# Mutating a minibinder against a phenylalanyl-tRNA synthetase subunit

The binder covers a surface of β-strands and neighbouring loops, with both hydrophobic and charged side chains, on the alpha subunit of phenylalanyl-tRNA synthetase from Flavobacteriaceae. The target sequence may represent just one domain of that protein.

Target: MRKDIDIPEVTDVHIAIVREWNTEYEWFDWYAYVINERKLPIEMVMVVSKGSDGQRKTATMRHAFPVVGPRDSQKVELIQAEVLEFDNQFDLSFFCEGKLYDKSFRFPKGSVTEKTIGKLPLLEAKGAMAQ

Starting binder: EYKNISVRLSEEEDEIYDEFMRRAQRIAEYEGAEELLEYFEKVNKVLEAAEESGEFNPLLIAMLKQFIELAEKKLKELQ

Folding the sequences together gives this model.
Amino acid sequence: MRKDIDIPEVTDVHIAIVREWNTEYEWFDWYAYVINERKLPIEMVMVVSKGSDGQRKTATMRHAFPVVGPRDSQKVELIQAEVLEFDNQFDLSFFCEGKLYDKSFRFPKGSVTEKTIGKLPLLEAKGAMAQ
Amino acid sequence: EYKNISVRLSEEEDEIYDEFMRRAQRIAEYEGAEELLEYFEKVNKVLEAAEESGEFNPLLIAMLKQFIELAEKKLKELQ
């Protein structure tokens, strides 16, 4: 079994799917966000998104963000409403305090709806936090 | 200047990035900064050849180059 090796646990950094009003088109859009609740910037941030409904797969998207500031958030990508019926996975990695962190975040199909969203840290809009 | 980069990757292209990250992470964890910088130098040469070929996704190349540049800068600041 593992000895003398610490694997850092991701804390205070979240992936969320957020329901935002689009003033230009006058409708609501769904967006993935990284939310950095840490008091330090997270750096070299990478998000990889994948979705599947058991038959079809979304395109794999890779997003690089050089920095997400302390106590701040970063919009990652638009999530089409029909994609919320997929199982969606977001793999996050980042550097903070000299350590590399990574974690997979999941949104089971059907788990993100107007009825299931609530308050999010650091954002005015409502959404769902990944588990 | 560093930029946010978003790219749609094929499964093969995504695996290229994943392999790079796995190797970089392993070197950082088990070897050290000098060895990691040497690895980055080797990868940069491969990226230059890939860029010259014109057959690879330019955003994938840009993303890898930016990651390496940021990582090298961070490593040198710690020295």

The binder has 79 residues, forming a short strand and three helices. Every structure and outcome here is a prediction of how the two proteins fit, and none has been tested by experiment. Each mutant is made from, and compared with, the best design so far, called the parent.

1. What happens with Y2A and F67I? The mutant ranks lower, so the starting design remains the parent. Binder position 2, in the opening loop, rests on target Pro66 as either tyrosine or alanine. In the third helix, Phe67 packs against target Met44, whereas Ile67 only grazes Met44 and Met46. A shorter, β-branched side chain may cover these methionines less well than a flat ring. The backbone hydrogen bond from binder Leu9 to target Thr60 also disappears, as does the packing of binder Gln25 on target Leu100.

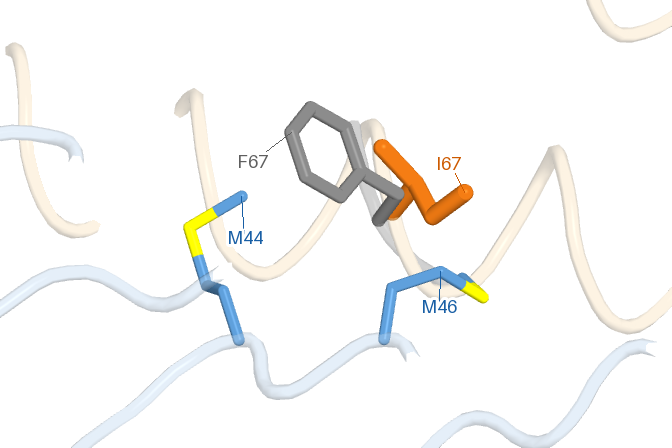
F67I beside target Met44 and Met46, with the old side chain in gray, the new one in orange and target residues in blue. Only one of the repeated predictions is pictured each time, with dashes for its possible hydrogen bonds; the text counts only contacts that most of the models share.

2. How does the binder respond to D14S and D18A? Computed binding drops sharply, and the parent stays. Both aspartates sit in the first helix and form salt bridges with target Arg62, with Asp14 also pairing with target Lys50. Ser14 just brushes target Met46 and Arg62, and Ala18 has no stable contact. The binder shifts, and its strand slips register: Val7 now pairs with target Ala64 instead of Arg62. The acids probably help anchor the binder at this positive patch.

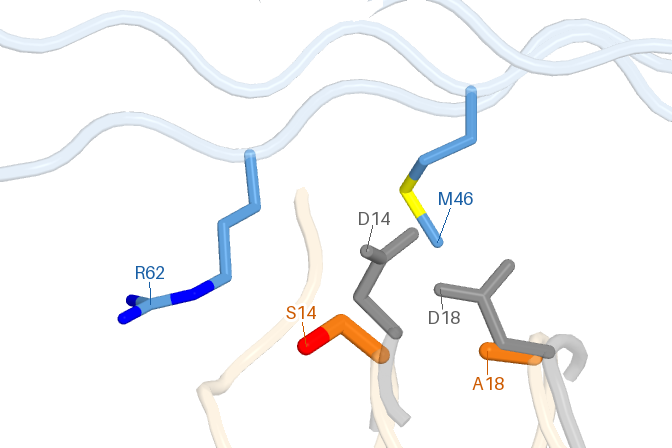
D14S and D18A with target Met46 and Arg62, the old binder overlaid on the new pose.

3. Where do Y2Q, S6D and D14P leave the design? It ranks far lower and is set aside. No reliable binding pose emerges, so only the parent's contacts offer clues. There, binder Tyr2 lies on target Pro66, Ser6 in the strand hydrogen-bonds to target His63, and Asp14 makes its salt bridges. Proline removes that charge and tends to disrupt helices, while aspartate is poorly suited to strands. Any of the mutations could contribute.

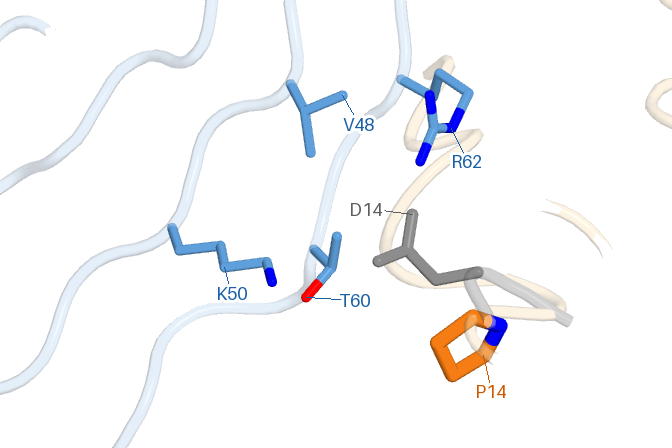
D14P near target Val48, Lys50, Thr60 and Arg62, the mutant overlaid on the parent's pose.

4. What is the effect of K3V with E29K? Computed binding goes up, and this mutant becomes the parent. Binder loop position 3 only skims target Ala64 and Pro66, before and after. In the first helix, Glu29 hardly reaches target Ile5, but Lys29 packs on target Ile7 and forms a salt bridge with target Asp102. Lysine's hydrocarbon stem and positive tip suit such a pair of neighbours. Binder Tyr17 also gains contact with target Val48, and binder Gln25 hydrogen-bonds to the backbone of target Tyr101. Neither mutation can be given sole credit.

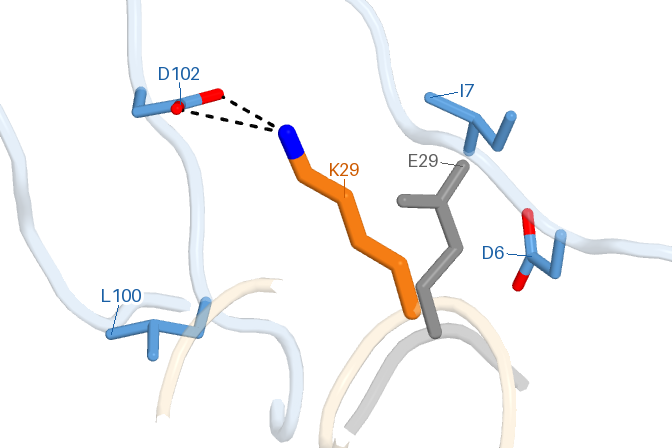
E29K among target Asp6, Ile7, Leu100 and Asp102, the old binder overlaid on the new pose.

5. How do N4H, A24M and A28N fare together? They rank much lower and are dropped. Binder loop residue His4 lies on target Phe65, just as Asn4 does. In the first helix, Met24 reaches target Met44, where Ala24 only grazes target Leu100. Ala28 packs on Leu100, and Asn28 adds a hydrogen bond to its backbone and a contact with target Lys99. However, binder Gln25 loses its hold on target Leu100 and Tyr101, and binder Asp14 no longer packs on target Arg62. The larger side chains may disturb the seating of the helix.

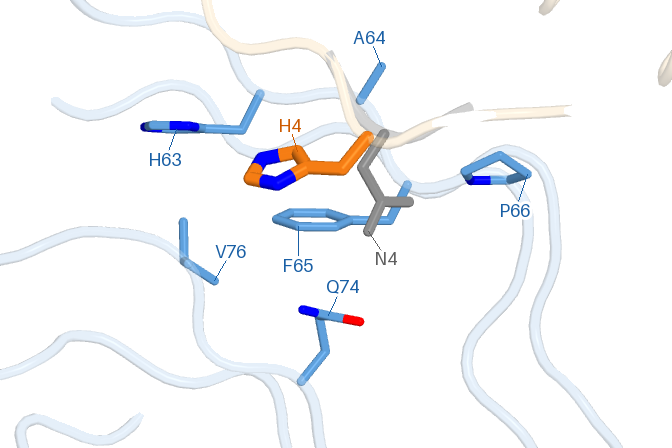
N4H with target His63, Ala64, Phe65, Pro66, Gln74 and Val76.

6. What follows from E12K and Q25I? The mutant ranks higher and takes over as parent. Both positions lie in the first helix, and residue 12 has no lasting target contact in either form. Binder Gln25 packs on target Leu100 and Asp102 and hydrogen-bonds to the Tyr101 backbone, while Ile25 keeps just the Asp102 packing. The contacts do not explain the gain. A nonpolar side chain may be easier to bury here, or the charge reversal at 12 may act indirectly.

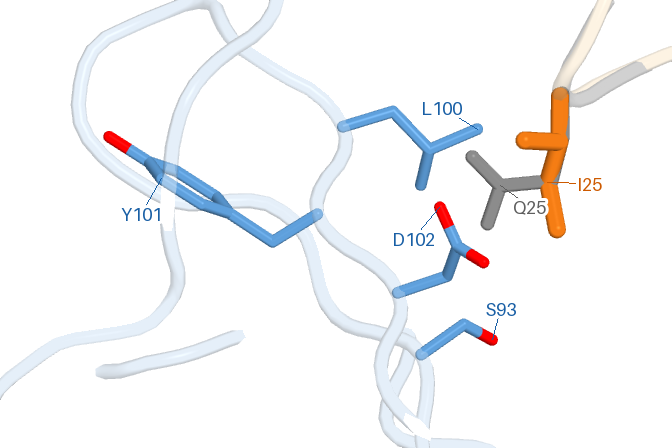
Q25I beside target Ser93, Leu100, Tyr101 and Asp102.

7. What do A28S, V43S and A71G do? Computed binding rises, and all three are carried forward. Binder Ser28 retains alanine's packing on target Leu100 and adds a hydrogen bond to its backbone with very little extra bulk. Binder position 43, in the second helix, stays clear of the target. In the third helix, Ala71 packs on target Met44, which Gly71 scarcely touches. Binder Phe40 now reaches Met44, and binder Lys29 reaches target Pro8. Glycine usually weakens a helix, but here it may let the surfaces settle closer, though its effect is not isolated.

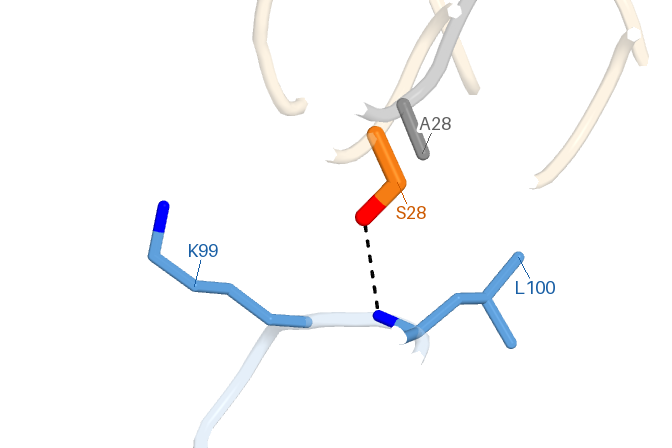
A28S next to target Lys99 and Leu100.

8. How does Y17F with K29E compare? It ranks about level with the parent, which is kept. In the first helix, Phe17 preserves tyrosine's packing on target Met46 and Arg62 but misses Val48, suggesting that the ring matters more than the hydroxyl. Binder Glu29 still lies on target Ile7, without the Pro8 contact or the Asp102 salt bridge. That bridge therefore seems dispensable in this parent, even though it arrived with an earlier gain.

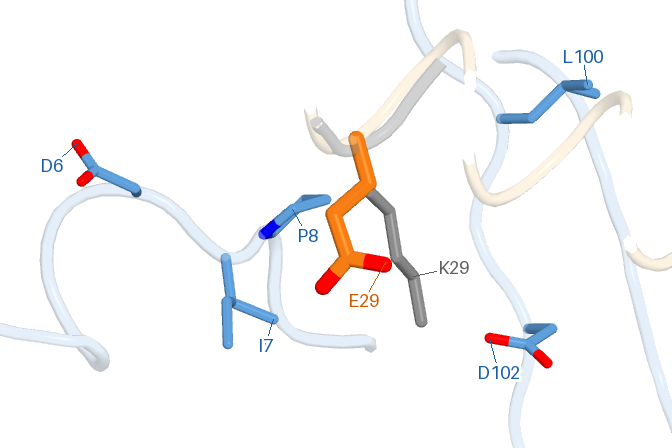
K29E with target Asp6, Ile7, Pro8, Leu100 and Asp102.

9. What comes of V7W, R8L and G71M? Computed binding falls steeply, leaving the parent in place. Binder Val7 pairs backbone to backbone with target Arg62, whereas Trp7 loses that bond and merely skims target Thr60 and Met61. Binder Arg8, in the next loop, packs on target Ala59, but Leu8 finds no steady partner. Binder Met71 reaches target Met44, Phe95 and Leu100, yet the first helix loses contacts with target Met46, Val48 and Pro8. Bulk at 7 or 71 may hold the surfaces apart.

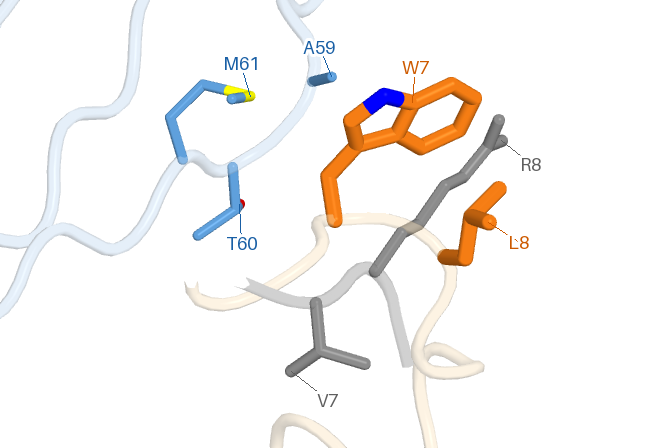
V7W and R8L near target Ala59, Thr60 and Met61, the old binder overlaid on the new pose.

10. What about I5L and K29R? The ranking is essentially unchanged, and neither is adopted. In the binder's strand, Leu5 keeps isoleucine's backbone hydrogen bond with target Ala64, a bond that needs no particular side chain. Binder Arg29 retains the positive charge, the salt bridge to target Asp102 and the packing on target Ile7, though not on Pro8. Binder Ser6 and Met21 lose packing on target His63 and Met46, respectively, at no evident cost.

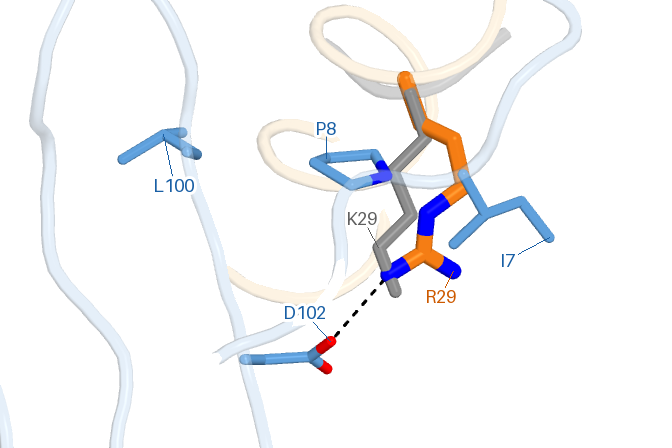
K29R beside target Ile7, Pro8, Leu100 and Asp102.

11. How does the design take Y2L, I25Y and K29I? Computed binding holds steady, so the parent stands. Binder Leu2 replaces tyrosine against target Pro66. Binder Ile25 lies on target Leu100 and Asp102 in this parent, and the broader Tyr25 extends to Tyr101 too. Binder Ile29 touches target Pro8 but gives up Ile7 and the salt bridge. These positions appear tolerant, although gains and losses could be cancelling.

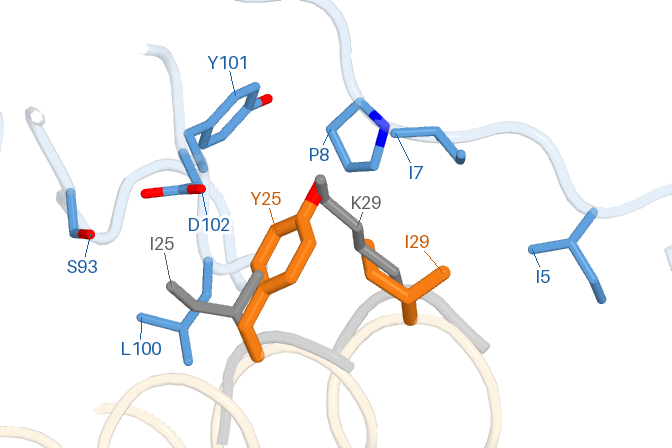
K29I and I25Y with target Ile5, Ile7, Pro8, Ser93, Leu100, Tyr101 and Asp102.

12. What results from D14S, K29T and Q66K? The mutant ranks far below the parent and is discarded. Binder Ser14 hydrogen-bonds to target Arg62 but cannot replace aspartate's salt bridge, and binder Thr29 loses steady contact with the target. In the third helix, Gln66 grazes target Ala64 and Pro66, whereas Lys66 pairs with target Glu43 and packs on Phe95. The binder moves, breaking its strand's original bonds to target Ala64 and Arg62. As mutant 2 also carries D14S and also shifts, the missing acid is a likely cause.

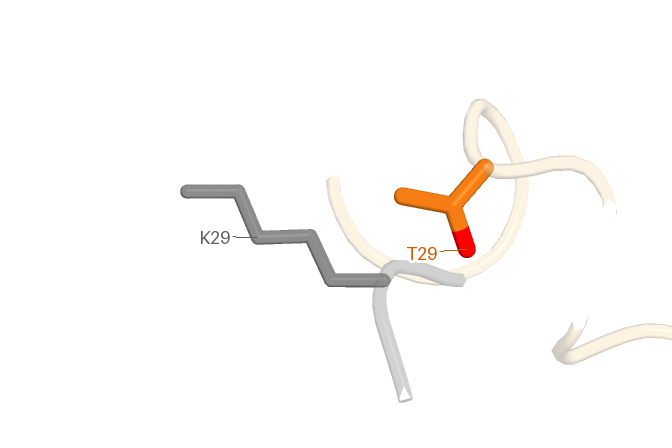
K29T, the old binder overlaid on the new pose, with no target residue near enough to draw.

13. What happens on introducing V3A and L75Y? The mutant ranks much the same, and the parent continues. Binder Ala3, like valine, only brushes target Ala64 and Pro66. In the third helix, Tyr75 packs on target Phe95 as leucine does, so an aromatic partner brings no apparent advantage. Binder Ile25 loses target Leu100, and binder Lys29 loses target Ile7 and Pro8, without a clear penalty.

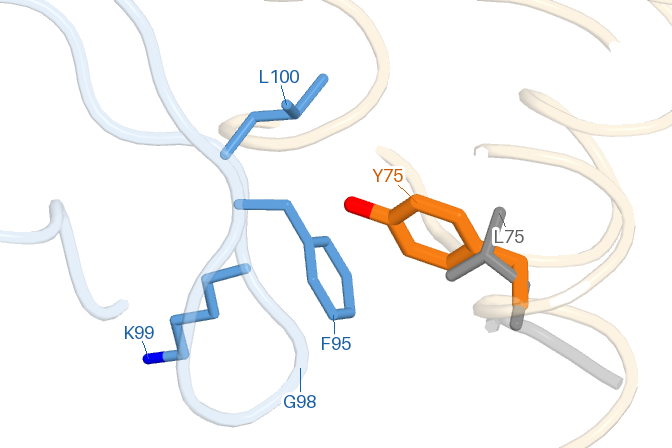
L75Y beside target Phe95, Gly98, Lys99 and Leu100.

14. Where do L36V and L75I land? Computed binding hardly moves, and the parent is retained. Leu36, in the binder's second helix, packs on target Leu100, which the shorter valine no longer holds. Binder Ile75 keeps the hydrophobic contact with target Phe95, while binder Leu78 leaves target Gly98. The lost contacts seem to be secondary ones.

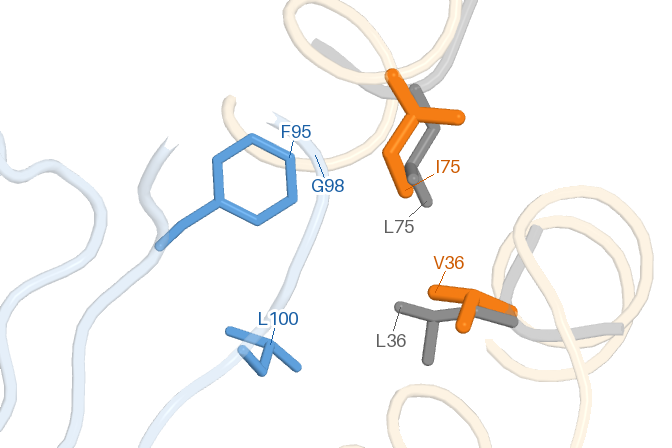
L75I and L36V with target Phe95, Gly98 and Leu100.

15. How do E31V and F67L perform? Computed binding goes down, and they are not kept. Binder position 31, in the first helix, makes no stable target contact either way. Binder Phe67 spans target Met44, Met46 and Leu100, but Leu67 reaches only Met44. The first helix also loses packing on target Val48, Met46 and Ile7. Together with mutant 1, this suggests that the hydrophobic patch prefers a broad ring to a smaller aliphatic side chain.

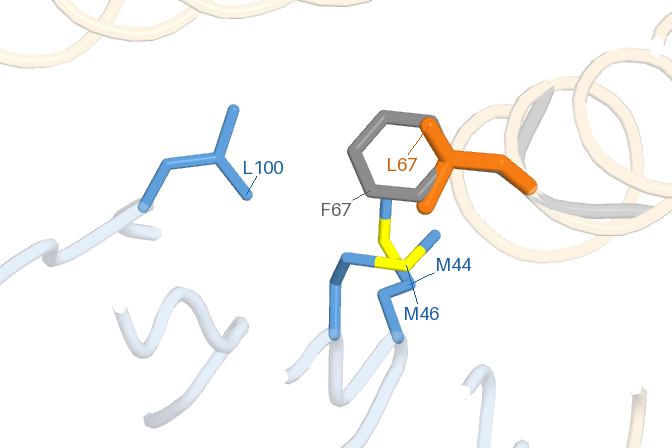
F67L against target Met44, Met46 and Leu100.

16. What do K29R and G71S bring? This mutant ranks lower, so the parent is unchanged. Binder Arg29 again keeps target Ile7 and Asp102 while missing Pro8. Binder Ser71 packs on target Phe95, where glycine only skims Met44. Binder Leu75 gains target Gly98, but binder Ser28, Phe40 and Lys74 lose packing on target Leu100, Met44 and Phe95, respectively. Since K29R is tolerated in mutant 10, serine is the likelier cause, perhaps because it adds a polar group in a tight, hydrophobic spot.

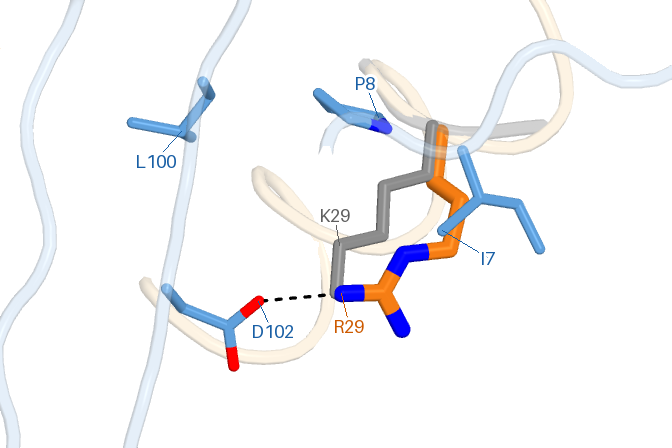
K29R with target Ile7, Pro8, Leu100 and Asp102.

The best design overall is mutant 7, which carries K3V, E12K, Q25I, A28S, E29K, V43S and A71G. It ranks far higher than the start, and its interface is predicted with confidence.

Final binder: EYVNISVRLSEKEDEIYDEFMRRAIRISKYEGAEELLEYFEKSNKVLEAAEESGEFNPLLIAMLKQFIELGEKKLKELQ

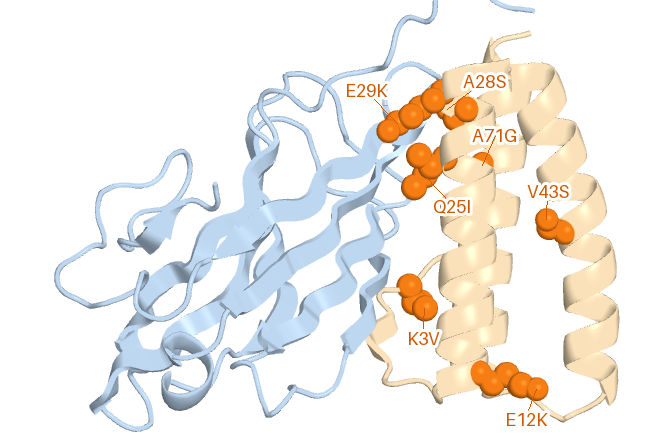
The final complex, with the target in pale blue, the binder in pale orange and side chains that differ from the start as orange spheres.

What, then, does this target want? The predictions favor a binder strand whose positions 5 and 7 pair with the backbone of target Ala64 and Arg62. They favor acids at binder positions 14 and 18 facing Arg62, with an aromatic ring at 17 against Arg62 and Met46. The target's hydrophobic patch of Met44, Met46 and Leu100 is best served by phenylalanine at binder 67, with Met63 and Leu70 packing nearby and Lys74 pairing with target Glu43, though those three are never varied. Small residues are favored at binder 28, where serine bonds to the target Leu100 backbone, and at 71, where glycine does best.

There is more freedom at binder 25 and 75, which accept aliphatic or aromatic side chains, and at 29, whose salt bridge appears optional. The predictions argue against removing the charge at 14, shrinking 67, and adding bulk at 7, 24 or 71, with the caution that each of these changes comes alongside others. New contacts are a poor trade when the strand pairing or the existing packing is lost.